# A nanobody against a cyanobacterial anti-sigma factor antagonist

The starting design was a 116-residue nanobody set against the strands, helix and adjoining loops of its target, an anti-sigma factor antagonist from Cyanophyceae.

Target sequence: MDFKLRIRTAETPQGQKLAIVPLEGRFDAKAASEVRQLLQQVLDFGYHNLLIDMSAVTFMDSSGLGVLISALRKCRAAGGNLSLCCVPESVSLVLSLTSMEKVLTCFDDLETGIANFSTASSAR

Starting nanobody: QLQLVESGGGLVQAGGSLRLSCTASGSMGPAGWFRQGPGKEREFVAVILGDDGKTYYVDSVKGRFTISRDNAKNTLYLQMNSLKSEDTAVYYCAAQDDPDIIEIYWGKGTRVTVSS

Backbone model:
Amino acid sequence: MDFKLRIRTAETPQGQKLAIVPLEGRFDAKAASEVRQLLQQVLDFGYHNLLIDMSAVTFMDSSGLGVLISALRKCRAAGGNLSLCCVPESVSLVLSLTSMEKVLTCFDDLETGIANFSTASSAR
Amino acid sequence: QLQLVESGGGLVQAGGSLRLSCTASGSMGPAGWFRQGPGKEREFVAVILGDDGKTYYVDSVKGRFTISRDNAKNTLYLQMNSLKSEDTAVYYCAAQDDPDIIEIYWGKGTRVTVSS
């Protein structure tokens, strides 16, 4: 996992801060620790709305999925949300087989993900 | 681009106090303190947000530690009171400088040792 990629910010349609987190390469057990730390740092700095750009991801397994689900729960606990965009077919298959597409909202591209990003209920 | 230099670490007895400082080479956005104890992962301690000045703390330090900043001096502070042996760690300053790009700059750390 190369973390030289810059995490960019945008605003949701409601004017809330949104962090755009690009991932690349294999999102497996080896990468899971690094990505978990990265996402925790972003959350610690007050960004509770995350859009994960998966366009450069080549593979994901259950370790990677676990990191995304854990981050989603933390975002929702803070009144925000986590969504994916540009999900490659191999990752989409993992989401479908685990039924996680019902929990993780996926957008076709980055622009659509920003324009249609929706925060979870502020109650939780 | 942002350079951060911590100071103020040292040896202190349990129950004592210590004030850490972090001087930045330029303006800081959100800024905070993290720490890494012996054999542990680096953990969040406190953050002060740039836009509204709100502060957040890890539960274990609430009521004992206070984060503050002096924007005129580009300096971040951590006042640590009622220190405990579990507070022993290397303390790192971290800050963001660009509101449109999340790039977090880190200091080299300053060691705090709390003896009983």

Every structure and outcome here came from computation, with nothing measured at the bench. Residues are numbered sequentially along each chain, not by an antibody scheme.

The nanobody's CDR3 loop ran alongside the target chain, with I102 and D100 making backbone-to-backbone hydrogen bonds to target I7 and T9, respectively. The I102 side chain lay among target I7, T9, A19 and Y47, while its neighbours I101 and E103 met target R6 through packing and a salt bridge. Binder P30, F34 and I104 gathered around target F45, binder F44 rested on target D44, and binder Q96 hydrogen-bonded to target Y47.

## Candidate 1: I101Y

Variant I101Y behaved in the prediction as a binder roughly equivalent to the starting design. The isoleucine had leaned on target R6, and the tyrosine lay against target R8 instead. Exchanging one arginine for another apparently gained little, and the starting design remained the baseline.

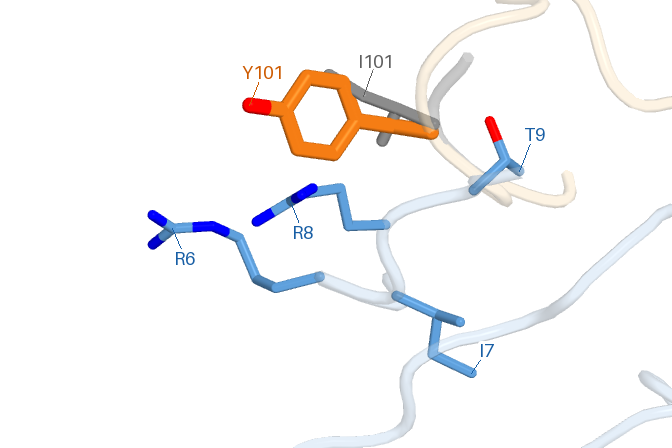
I101Y beside target R6, I7, R8 and T9, with the old side chain gray, the new one orange and target residues blue. Dashes in these pictures mark polar contacts in a single prediction; only those that persist from model to model count as bonds in the text.

## Candidate 2: G29F

When G29F went into the binder, predicted affinity for the target rose. Neither residue at this CDR1 position kept a consistent contact with the target. Elsewhere, binder D51 gained a salt bridge to target K17, while E103 lost its bridge to target R6. The benefit may have been indirect, since replacing glycine restricts a loop's conformations. G29F joined the baseline.

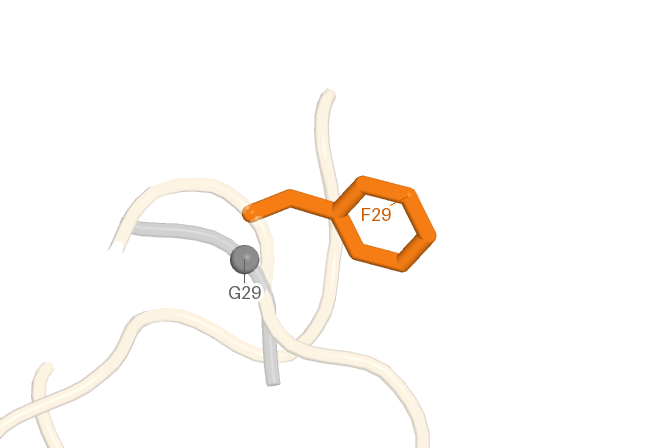
G29F, with no target residue near enough to be drawn.

## Candidate 3: D100Q

The D100Q variant was predicted to leave the nanobody about as able to bind as the baseline. Glutamine kept the hydrogen bonds that aspartate had made to target T9. These came from the binder's main chain, which probably explains why removing the charge mattered so little. The mutation was not kept.

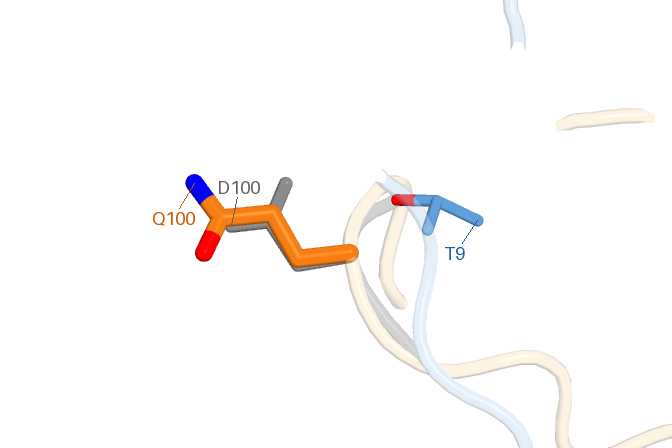
D100Q beside target T9.

## Candidate 4: A31K

With A31K, the computed affinity fell sharply. The CDR1 alanine had only grazed target F45, and the lysine variant could not be placed reliably on the target. A long, charged side chain plausibly fitted badly beside that aromatic ring. Alanine stayed.

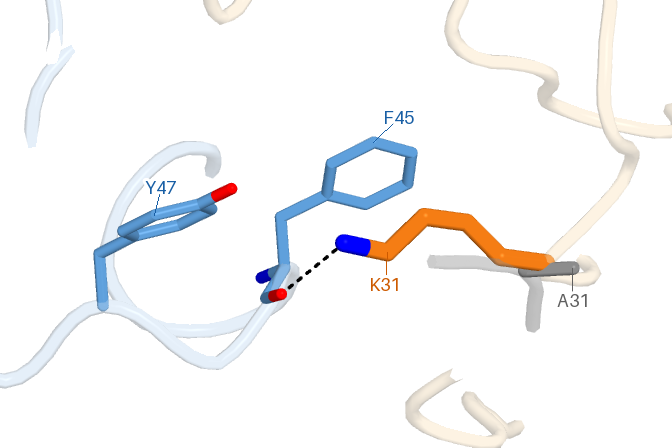
A31K with target F45 and Y47.

## Candidate 5: P30N

P30N was predicted to make the nanobody a much tighter binder than the baseline. Proline had rested against target F45, whereas asparagine hydrogen-bonded to the F45 backbone and to target Y47. Binder I101 also picked up target R8. An amide can donate and accept hydrogen bonds, so it likely satisfied polar groups beside the aromatic patch that proline could not. P30N was carried forward with G29F.

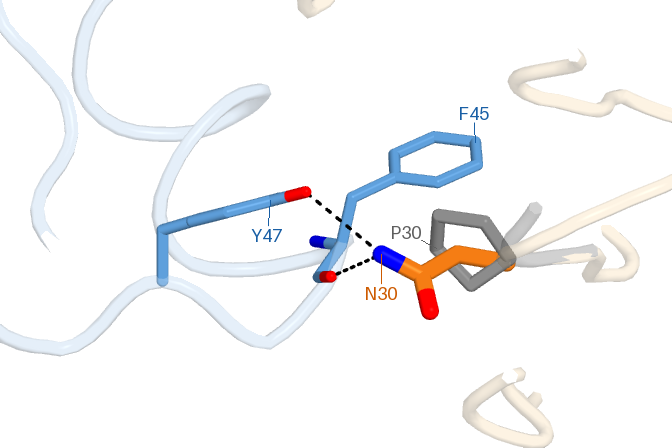
P30N with target F45 and Y47.

## Candidate 6: I102Y

Variant I102Y behaved as a compromised binder in the model. Tyrosine still touched target I7 and Y47, but left T9 and A19 for the helix, contacting V42 and hydrogen-bonding to Q41. The backbone pairing with target I7 and T9 was lost, as was binder I101's contact with target R8. Accommodating the ring seems to have disturbed CDR3's alignment, and the mutation was dropped.

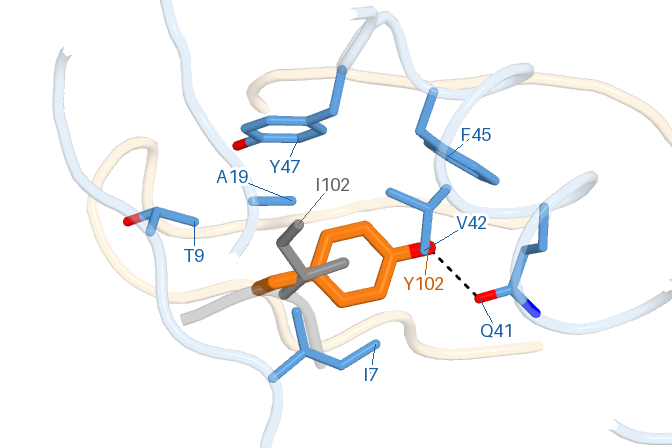
I102Y among target I7, T9, A19, Q41, V42, F45 and Y47.

## Candidate 7: I102W

When I102W was introduced, predicted affinity dropped steeply. Isoleucine had fitted among target I7, T9, A19 and Y47, but tryptophan gave no trustworthy arrangement of the complex. The indole was probably too bulky for that space. The baseline kept I102.

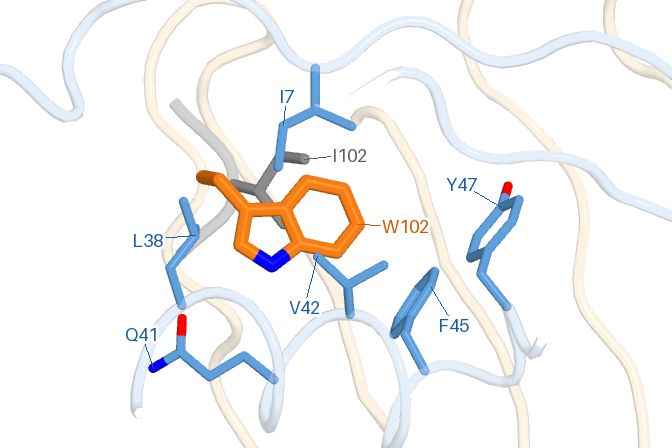
I102W near target I7, L38, Q41, V42, F45 and Y47, with the old binder laid onto the new pose.

## Candidate 8: A94I

The A94I variant was expected to leave the nanobody far less able to bind. Both residues, at the base of CDR3, touched target F45. With isoleucine, binder N30, L49 and Q96 also settled against F45, but binder F34 lost it, and binder Y56 and I101 parted from target H48 and R8. The extra bulk may have disrupted the fit around F45 despite the added contacts. A94I was discarded.

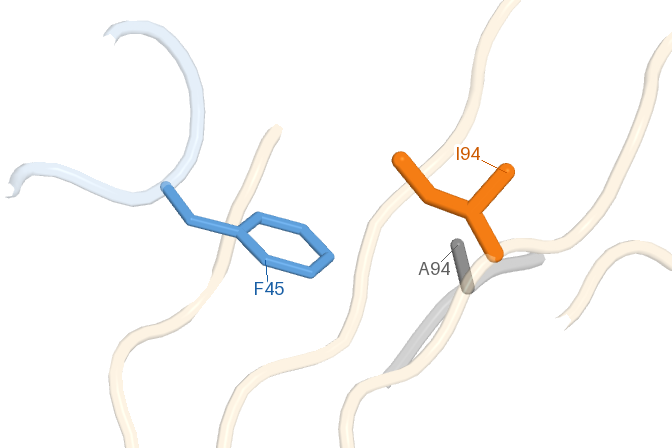
A94I beside target F45.

## Candidate 9: D100S

With D100S, the modelled affinity stayed about where it was. Serine, like aspartate and glutamine, preserved the main-chain hydrogen bonds to target T9, again suggesting that the side chain contributed little. The baseline retained D100.

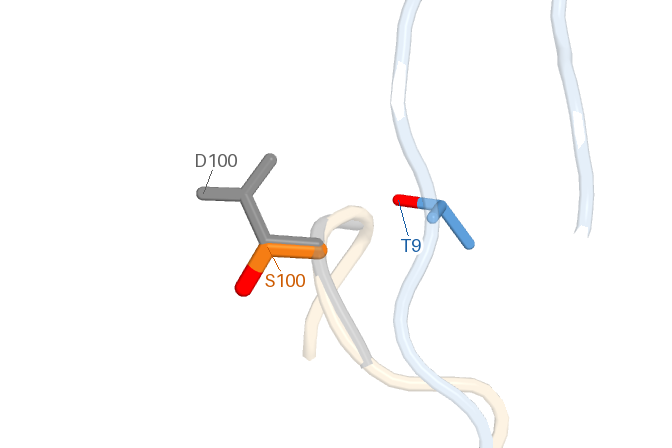
D100S beside target T9.

## Candidate 10: I101Y

I101Y, now on top of G29F and P30N, was predicted to make a tighter binder. Tyrosine lay against both target R6 and R8, as isoleucine did in this baseline, while binder Y56 and A94 lost touch with target H48 and F45. Aromatic rings pair well with arginine's flat, charged end, and reaching both arginines may explain why a previously neutral mutation now helped. I101Y entered the baseline.

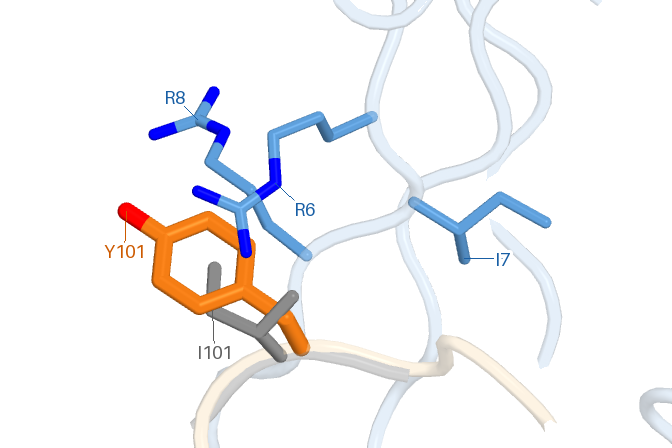
I101Y with target R6, I7 and R8.

## Candidate 11: N30L

Variant N30L behaved as a severely compromised binder in the prediction, with no dependable placement on the target. Leucine is close to asparagine in size, but its side chain cannot supply the hydrogen bonds to target Y47 and the F45 backbone. Their loss is a plausible cause, although proline had held a pose without them, so shape may also have mattered. N30 stayed.

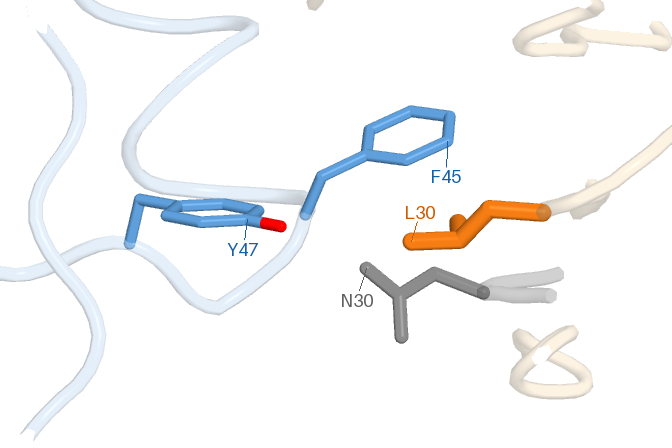
N30L with target F45 and Y47.

## Candidate 12: I102V

When I102V was put into the binder, computed affinity roughly held. Valine kept the backbone bond to target I7 and the packing against I7 and Y47, but no longer reached T9 or A19. A smaller beta-branched residue apparently preserved what mattered most. The baseline was unchanged.

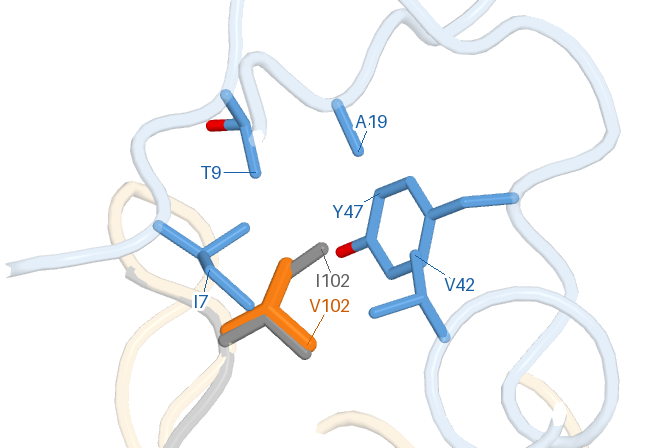
I102V among target I7, T9, A19, V42 and Y47.

## Candidate 13: Y101A

The Y101A variant was predicted to be far less able to bind the target. Tyrosine had covered target R6 and R8, and with alanine the complex could not be modelled with confidence. Since isoleucine had also served here, the position probably needed enough bulk to reach the arginines. Y101 was retained.

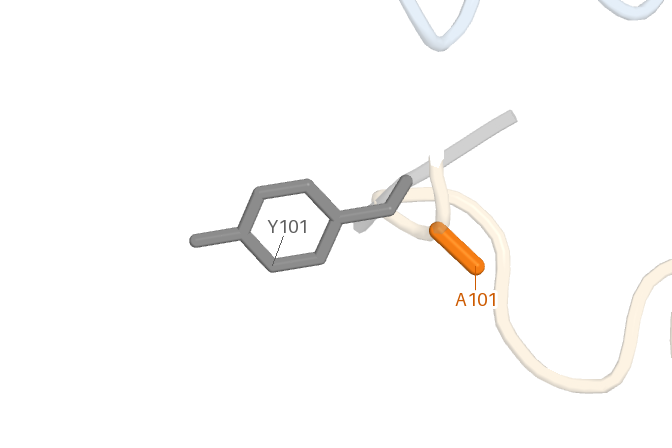
Y101A, with the old binder laid onto the new pose and no target residue near enough to be drawn.

## Candidate 14: I102M

With I102M, the predicted affinity fell a long way. Methionine kept the backbone bond to target I7 and the packing against I7 and Y47, but traded T9 and A19 for Q41, V42 and F45 on the helix. Binder N30 lost its bond to target Y47, and the E103 bridge to target R6, present again in this baseline, broke. Valine had given up T9 and A19 harmlessly, so the reach toward the helix and these knock-on losses seem likelier causes. The mutation was rejected.

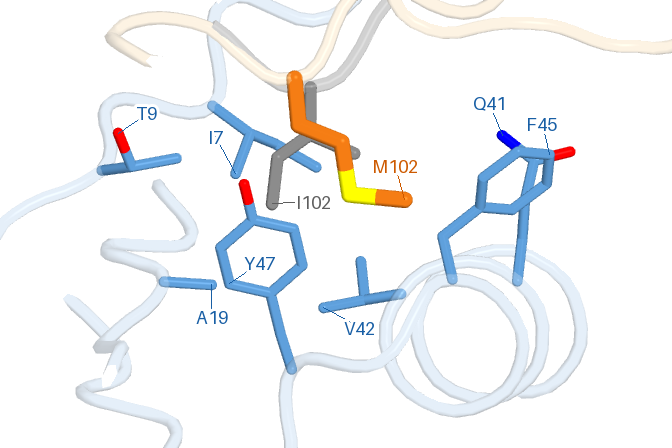
I102M among target I7, T9, A19, Q41, V42, F45 and Y47.

## Candidate 15: D51Y

D51Y made the nanobody a looser binder than the baseline, according to the model. The CDR2 aspartate had formed a salt bridge with target K17, whereas tyrosine only brushed target G15. Binder N30 also lost its bond to target Y47. Binder Y56 and A94 regained target H48 and F45, apparently too little to offset the polar losses. D51 stayed.

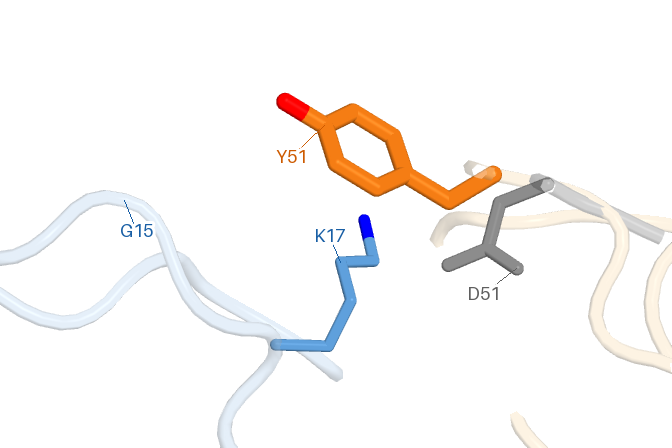
D51Y with target G15 and K17.

## Candidate 16: I104L

Variant I104L came out as a weaker predicted binder. Both isomers lay against target Q41 and F45, so the direct contacts do not explain the result. Elsewhere, binder N30 lost its bond to target Y47, L49 left target G46 and I102 left target A19, while N30 and A94 gained packing on target F45 and Y56 on target H48. Moving the side-chain branch may have shifted the wider interface. I104L was not kept.

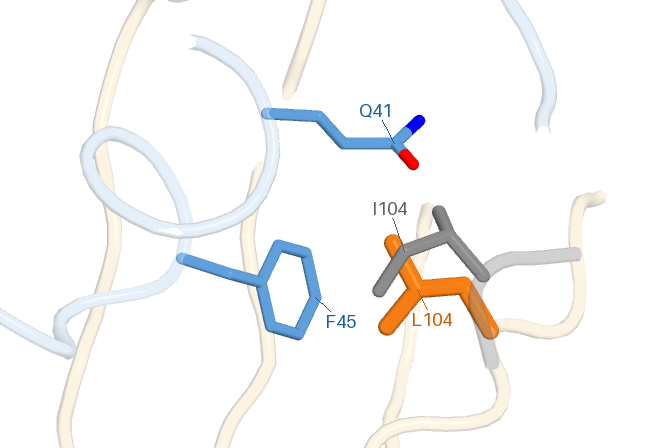
I104L beside target Q41 and F45.

## The final design

The best design was candidate 10, carrying G29F, P30N and I101Y. It had a confidently modelled interface and was predicted to bind far better than the start.

Final nanobody: QLQLVESGGGLVQAGGSLRLSCTASGSMFNAGWFRQGPGKEREFVAVILGDDGKTYYVDSVKGRFTISRDNAKNTLYLQMNSLKSEDTAVYYCAAQDDPDYIEIYWGKGTRVTVSS

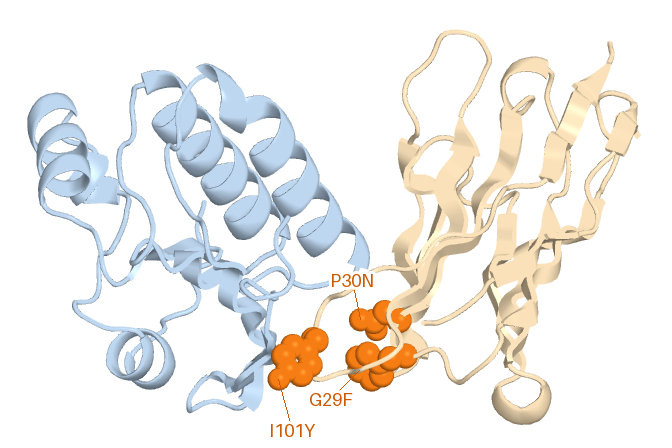
The final complex, with the target pale blue, the binder pale orange and the side chains that differ from the start as orange spheres.

## What this target wants

The predictions favored a CDR3 paired through its backbone with target I7 and T9. Binder position 100 accepted aspartate, glutamine or serine, but 102 needed a compact, beta-branched side chain, either isoleucine or valine. Position 101 did best with tyrosine across target R6 and R8.

Around target F45 and Y47, they favored a hydrogen-bonding asparagine at binder position 30, small alanines at 31 and 94, and isoleucine over leucine at 104. They also preferred aspartate at 51, facing target K17, and phenylalanine over glycine at 29, probably for indirect reasons.

The changes to avoid, on these predictions, were long or aromatic residues at 102, truncation at 101, leucine at 30, loss of the acid at 51, and extra bulk at 31 or 94 beside target F45.